# A nanobody against the LprI-like domain of a Pantoea protein

A tyrosine lies in the middle of this site, on a helical surface with lysines and arginines around it and acidic residues toward the edges. The target is a lysozyme inhibitor LprI-like N-terminal domain-containing protein from Pantoea, possibly just one domain of it, and the binder is a 118-residue nanobody. No binder here was made or assayed; all structures and binding effects are computed predictions.

Target: MKRLHKLALIAVSLGISASALAEDTCVKQPSDGALFQCTVQQKKLAEDDLNKEYQTAKKRIVQMYGTQKKLADDYVATLVDTQRSWLRYRDGQCKLEAFAAEEGSNANAVATNLCVIRIDKERTAILKQLPY

Starting nanobody: QVQLQESGGGLVQAGGSLRLSCAASGSISDDNEMGWYRQAPGKEREFVAAIIISTITLYADSVKGRFTISRDNAKNTVYLQMNSLKPEDTAVYYCAVDVNIATDELYWGQGTQVTVSS

A model of the two together, with the target as the first chain:
């Protein structure tokens, strides 16, 4: 008996990140100022979605643990603390990704915004899985 | 556009009670996290209590069992019932609301003084 073939057909669907879509949307802008304003708009959409999912995730946690108040309190407290730490991570990471562009320039602001959009959308997807 | 107005501070004897109120106006939803912080002279502002989605309550260890946070969503008002007050509770108490966690959009009231005498 045998192990004849290790080759399995793995259908890997590659999702396009929302950050990639934001770059495609904004790359066609006719000027640097229009490019910047486009990334500001796309960042606002991503931040609003993250905030909405964060609020919804807390409601799902309360629904799961509703009769067990201490567990619900402890789960939500952990989420709140984790989300605050994540915000510091995001802002630090996006400072690194924009580092090569001069601080205060449009290029720096655009690079920062695109990084924020990407990381916000990744976090939103993780929050949709709560509670475990 | 959120404005917060604290009230209910004052002078009280140790062991006494006070009830703080914070009325919020502007773009506030029931989902927004609201809470109380305090700052004693020469110290940094510290967390006291928070209420989250009207049912989750968080407290600093120094106030657990003595303070109770509650919220009236119809009035957009959060309350802090402070019992068994100690001189070390003397501070300016600030109301805060977190409007958007992704932007760290945090609004503060102007504060209300609480003074607990020995």
């Amino acid at each position: 008996m045998k192990r004849l073939h290790k080759l399995a057909l793995i259908a890997v669907s590659l999702g396009i990140s929302a950050s990639a879509l934001a770059e495609d949307t904004c790359v066609k802008q006719p000027s640097d100022g229009a490019l910047f304003q486009c990334t500001v708009q796309q960042k606002k959409l991503a931040e609003d979605d993250l905030n909405k999912e964060y609020q919804t995730a807390k409601k799902r946690i309360v629904q799961m643990y509703g009769t067990q108040k201490k567990l619900a309190d402890d789960y939500v407290a952990t989420l709140v603390d984790t989300q605050r730490s994540w915000l510091r991570y995001r802002d630090g990471q996006c400072k690194l990704e924009a580092f090569a562009a001069e601080e205060g320039s449009n290029a720096n602001a655009v690079a920062t915004n695109l990084c924020v959009i990407r990381i916000d959308k990744e976090r939103t997807a993780i929050l949709k899985q709560l509670p475990y | 556009q959120v404005q917060l107005q604290e009230s209910g501070g004052g002078l009280v004897q140790a062991g006494g009670s006070l009830r703080l109120s914070c009325a919020a106006s502007g773009s506030i939803s029931d989902d927004n996290e609201m809470g109380w912080y305090r700052q004693a002279p020469g110290k940094e502002r510290e967390f006291v209590a928070a209420i989250i989605i009207s049912t989750i309550t968080l407290y600093a260890d120094s106030v657990k069992g003595r303070f109770t946070i509650s919220r009236d969503n119809a009035k957009n008002t959060v309350y802090l019932q402070m019992n068994s007050l100690k001189p070390e509770d003397t501070a300016v108490y600030y109301c805060a609301v977190d409007v958007n966690i992704a932007t760290d959009e945090l609004y503060w009231g102007q504060g209300t003084q609480v003074t607990v005498s020995s």

Numbering runs sequentially along each chain and follows no antibody scheme. Each mutant was compared with the baseline, the best design up to that point.

## Around the target's Asn51 and Tyr54

N100S+D104E changed two CDR3 residues: Asn100, which lay against the target's Asn51, and Asp104, which rested on its Leu87. The mutant scored below the baseline. Ser100 and the backbone of the binder's Ala102 both hydrogen-bonded to Asn51, and Glu104 still met Leu87, so the contacts do not explain the drop.

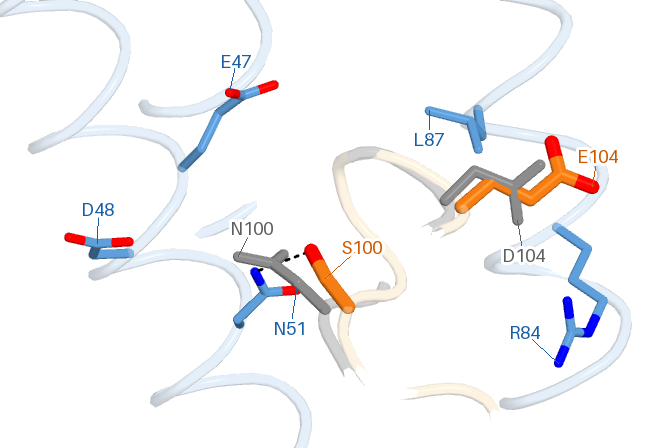
N100S+D104E near the target's Asp48, Asn51 and Leu87, with old side chains gray, new ones orange and target residues blue. Throughout, dashed lines are the polar contacts of just the one model drawn; the text goes by what most predictions agree on, which may be fewer bonds.

V99I enlarged a CDR3 valine that only grazed the target's Asn51. The predicted effect was neutral, and the baseline stayed. Isoleucine was equally peripheral, suggesting that its extra carbon had little to reach, while the binder's Ile53 lost touch with the target's Val62.

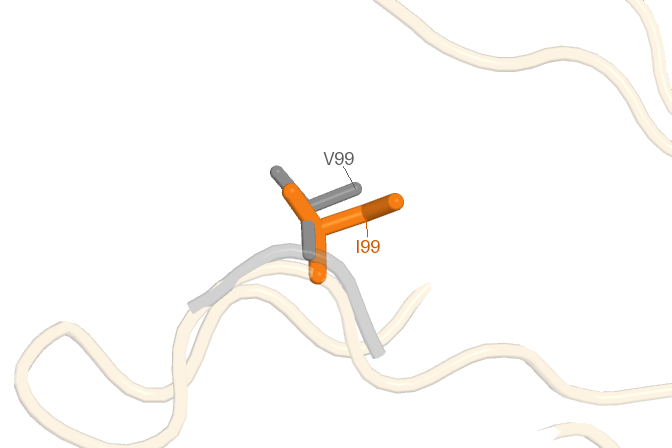
V99I, with no target residue close enough to draw.

E33W replaced a CDR1 glutamate that leaned on the target's Tyr54, hydrogen-bonded to it, and formed salt bridges with Lys58 and Arg84. This swap was predicted to destabilize the complex severely. The mutant could not be placed reliably, but a bulky, neutral indole seems a poor substitute for a carboxylate between positive charges.

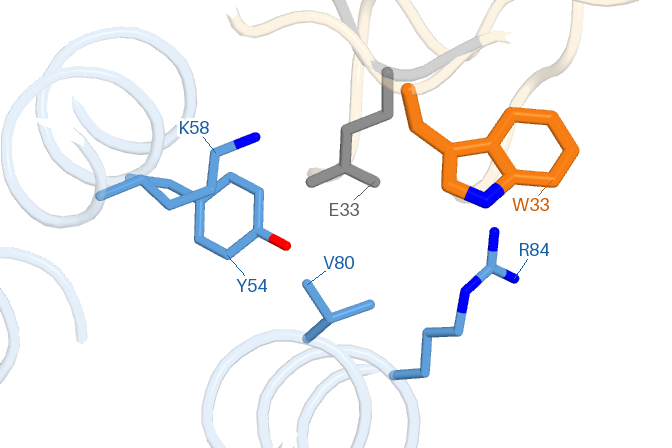
E33W beside the target's Tyr54, Lys58 and Arg84.

N100D+I101V altered Asn100, beside the target's Asn51, and Ile101, whose backbone hydrogen-bonded to Asn51 while the residue pressed against Tyr54, Gln83 and Arg84. The predicted effect was negative, and no dependable binding geometry emerged. Asp100 may have been repelled by the target's nearby Glu47 and Asp48, although the pair cannot separate the swaps.

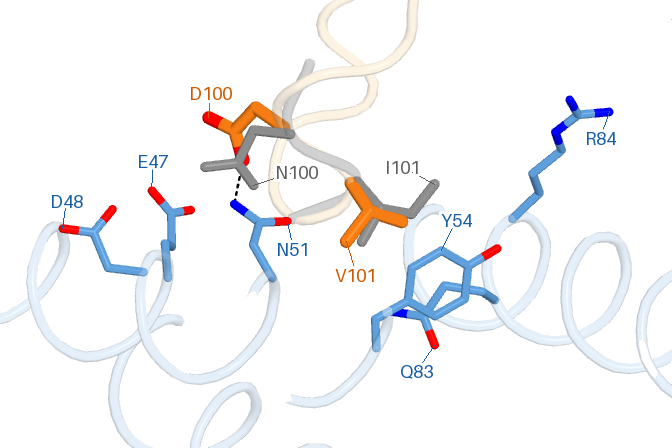
N100D+I101V among the target's Glu47, Asp48, Asn51, Tyr54 and Gln83.

## CDR2 and the surface around the target's lysines

In I52S+D104Q, the CDR2 swap removed an isoleucine lying against the target's Lys58 and Val76, and the CDR3 swap neutralized the aspartate on its Leu87. The mutant scored far below the baseline, with its position on the target uncertain. Serine probably gave up useful hydrophobic cover, though Gln104 may share the blame.

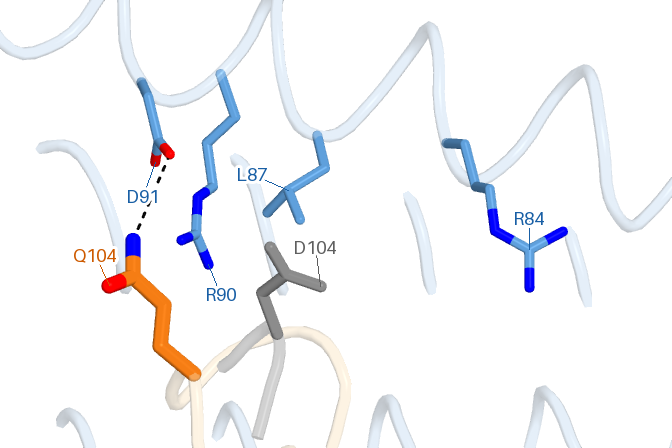
The D104Q swap near the target's Arg84, Leu87, Arg90 and Asp91.

T55L+I56W enlarged two CDR2 residues. Thr55 had made a backbone hydrogen bond to the target's Lys69, and Ile56 had touched its Val62, Ala72, Asp73 and Val76. The score was essentially unchanged, so neither swap was kept. Leu55 found no lasting partner, while Trp56 spread over Val62, Gly66, Lys69 and Ala72 and hydrogen-bonded to Asp73. The binder's Ile52 and Thr57 gained backbone hydrogen bonds to Lys58 and Lys69, respectively. The loop apparently traded one set of contacts for a comparable one.

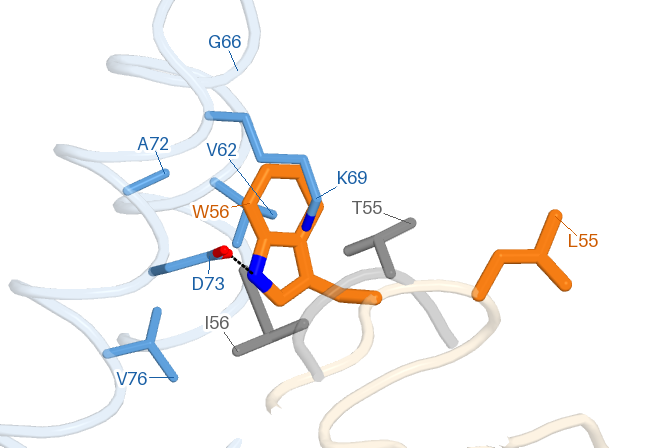
T55L+I56W against the target's Val62, Lys69, Ala72 and Asp73.

D31W+N100S replaced CDR1's Asp31, which touched the target's Gln55 and formed a salt bridge with Lys59, along with Asn100 beside the target's Asn51. Together they were predicted to destabilize the complex. No trustworthy arrangement was found; losing the salt bridge is a plausible cause, but Ser100 could also have contributed.

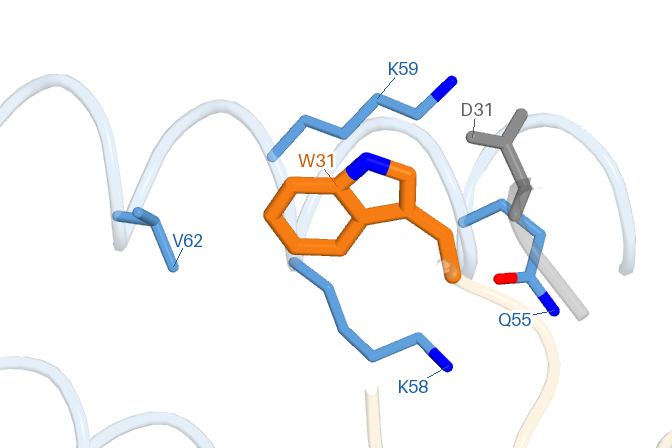
The D31W swap near the target's Gln55, Lys58, Lys59 and Val62.

E33N put a shorter, neutral amide in place of the glutamate that engaged the target's Tyr54, Lys58 and Arg84. The predicted effect was strongly negative, and the binding mode was unresolved. Since both a large aromatic and a small polar residue fared badly here, glutamate's charge, perhaps with its reach, seems to be what mattered.

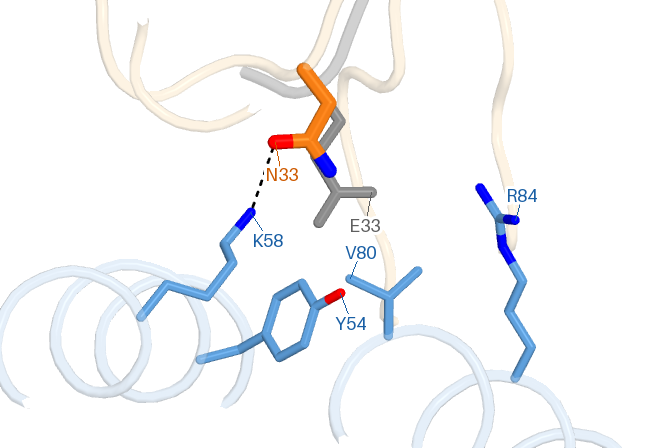
E33N beside the target's Tyr54, Lys58 and Arg84.

I53L moved the branch point of a CDR2 side chain that sat against the target's Lys59 and Val62. It scored above the baseline and was carried forward. Leu53 lay along Lys58 and Lys59, while the binder's Ile56 let go of Val62 and Ala72. Lysine's long hydrocarbon stem offers a nonpolar surface, and leucine's shape may have suited those stems better.

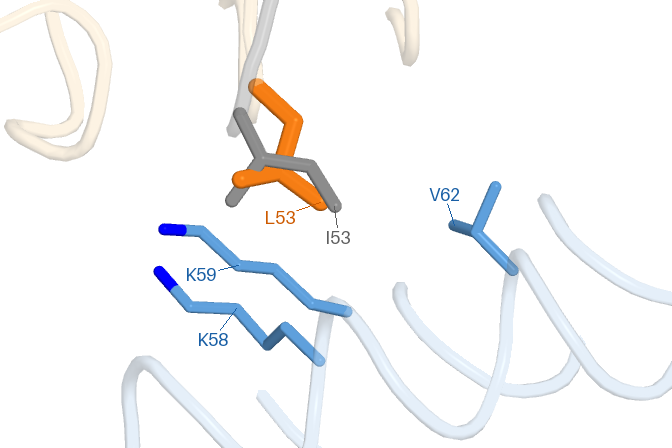
I53L with the target's Lys58, Lys59 and Val62.

L58I made the opposite exchange at the binder's Leu58, which rested on the target's Ala77. It was predicted to leave stability about the same and was not adopted. Ile58 kept that contact, so either shape seems to serve. In CDR3, Ile101 touched the target's Arg84 and Asp104 formed a salt bridge with it, without evident benefit.

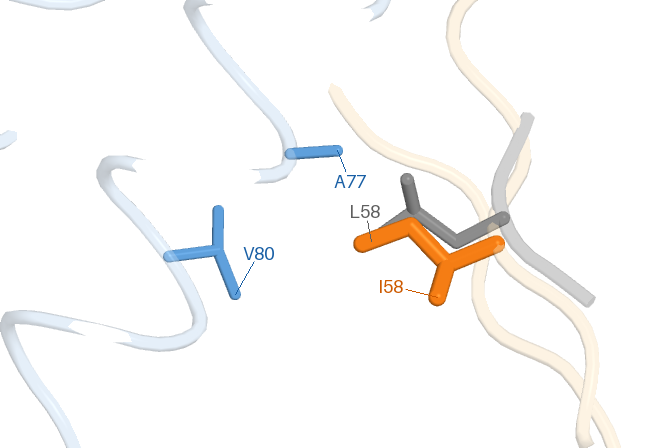
L58I next to the target's Ala77 and Val80.

## CDR3 and CDR1, from the target's Asn51 to Leu87

I101F put a ring where Ile101 contacted the target's Tyr54 and Gln83 and bonded through its backbone to Asn51. The mutant fell below the baseline. Phe101 kept these contacts and reached Arg84, but the binder's Glu33 no longer leaned on Tyr54. The ring may have crowded that neighboring interaction.

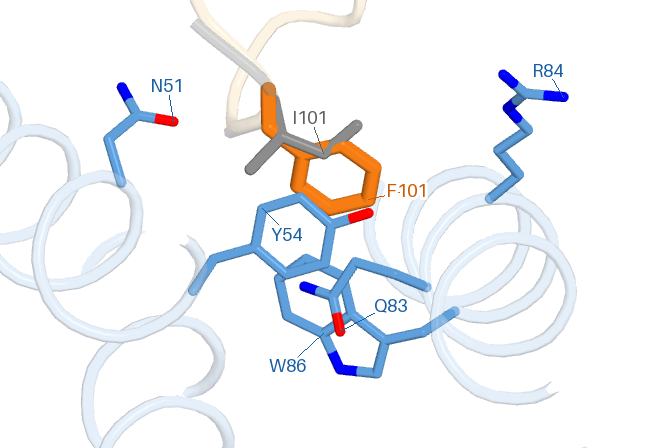
I101F among the target's Asn51, Tyr54, Gln83 and Arg84.

I101V+D104G shortened the same isoleucine and removed the aspartate side chain resting on the target's Leu87. The pair was predicted to stabilize the complex and became the baseline. Val101 preserved the contacts with Asn51, Tyr54 and Gln83, while Gly104 only brushed Leu87. Less bulk or a freer backbone may have helped the loop settle, but neither swap can be credited alone. Valine's presence here also points suspicion toward Asp100 in N100D+I101V.

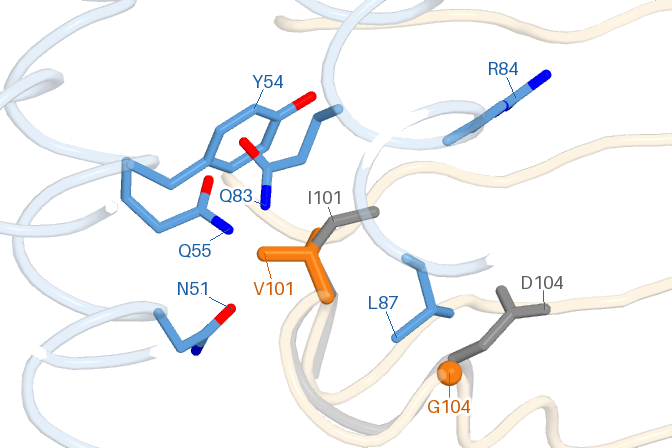
I101V+D104G near the target's Asn51, Tyr54, Gln83 and Leu87.

N100H+G104A changed Asn100, which by now hydrogen-bonded to the target's Asp48 as well as touching Asn51, and added a methyl group to the glycine skimming its Leu87. The predicted effect was large and negative. His100 retained both contacts and added Glu47, and Ala104 remained marginal. The contacts offer no explanation; histidine's bulk or the loss of glycine's flexibility could be responsible.

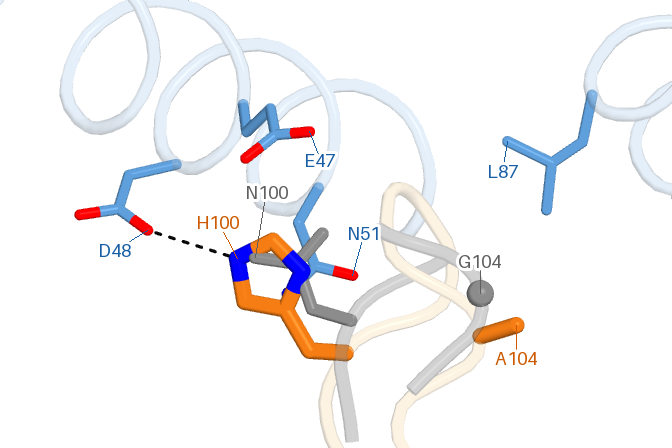
N100H+G104A near the target's Glu47, Asp48, Asn51 and Leu87.

D31W, this time alone, replaced the aspartate that touched the target's Gln55 and paired with Lys59. It scored far below the baseline. Trp31 covered Lys58, Lys59 and Val62 and made a backbone hydrogen bond to Lys58, and the binder's Val99 gained one to Asn51. However, the salt bridge was gone, and in CDR2 Ile52 lost the target's Val80 and Leu53 lost Lys58. The indole probably sacrificed a useful charge pair while intruding on CDR2.

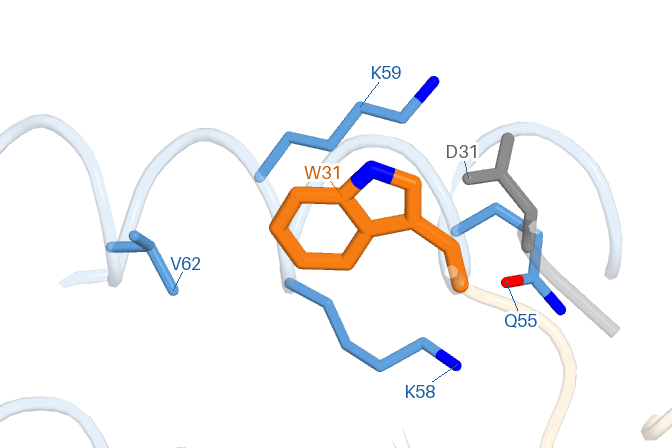
D31W against the target's Gln55, Lys58, Lys59 and Val62.

G104K placed a long, positive side chain where glycine had scarcely met the target's Leu87. Marked destabilization was predicted. Yet Lys104 lay on Leu87 and formed a salt bridge with Asp91, and the binder's Ile52 regained the target's Val76. These gains cannot account for the result. Lost backbone freedom would fit both this mutant and the one containing Ala104, and repulsion from the target's Arg84 and Arg90 may have added a cost.

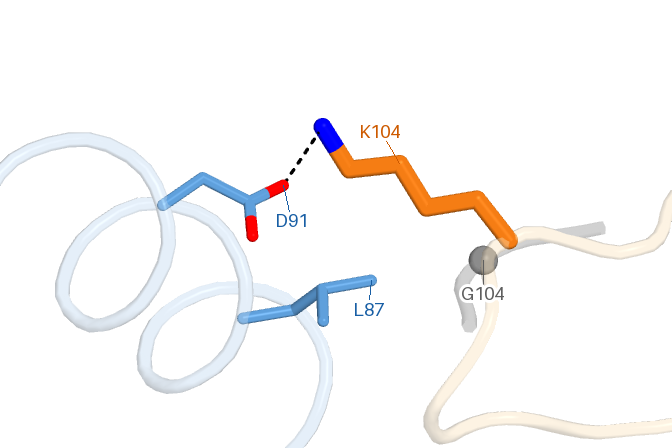
G104K beside the target's Leu87 and Asp91.

## What the target wants

The best design carried I53L+I101V+D104G and scored far above the starting nanobody, with moderate confidence in its predicted interface.

Final nanobody: QVQLQESGGGLVQAGGSLRLSCAASGSISDDNEMGWYRQAPGKEREFVAAIILSTITLYADSVKGRFTISRDNAKNTVYLQMNSLKPEDTAVYYCAVDVNVATGELYWGQGTQVTVSS

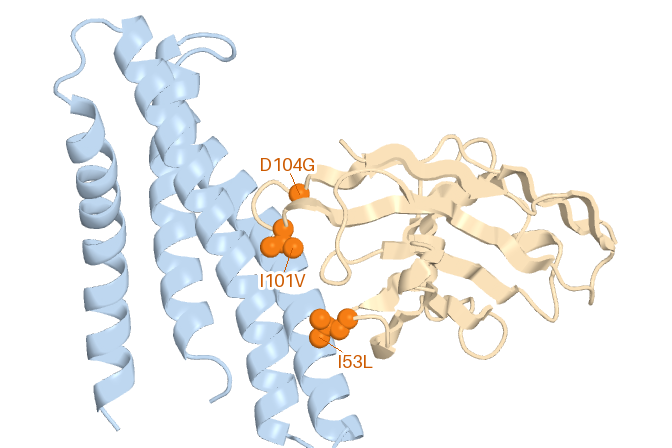
The final complex, with the target pale blue, the binder pale orange and side chains that differ from the start as orange spheres.

The predictions favored acidic residues in CDR1: Glu33 to engage the target's Tyr54 and Lys58, and Asp31 to pair with its Lys59. In CDR2 they favored aliphatic side chains, with Ile52 against the target's Lys58 and Val80, Leu53 along Lys58, Ile56 on Asp73 and Val76, and leucine or isoleucine at binder position 58 over Ala77.

CDR3 fared best when compact. Asn100 hydrogen-bonded to the target's Asp48, and Val101 fitted against Tyr54 and Gln83. Backbone hydrogen bonds ran from Val101 to the target's Asn51 and from Ala102 to its Arg90. Glycine was favored at binder position 104, though it arrived together with Val101. Every mutant that replaced Asn100 scored lower, but each also carried another swap.

The predictions argued against removing either CDR1 charge, placing phenylalanine at 101 or putting lysine at 104. Added contacts alone were a poor guide, since several mutants gained them and still scored below the baseline.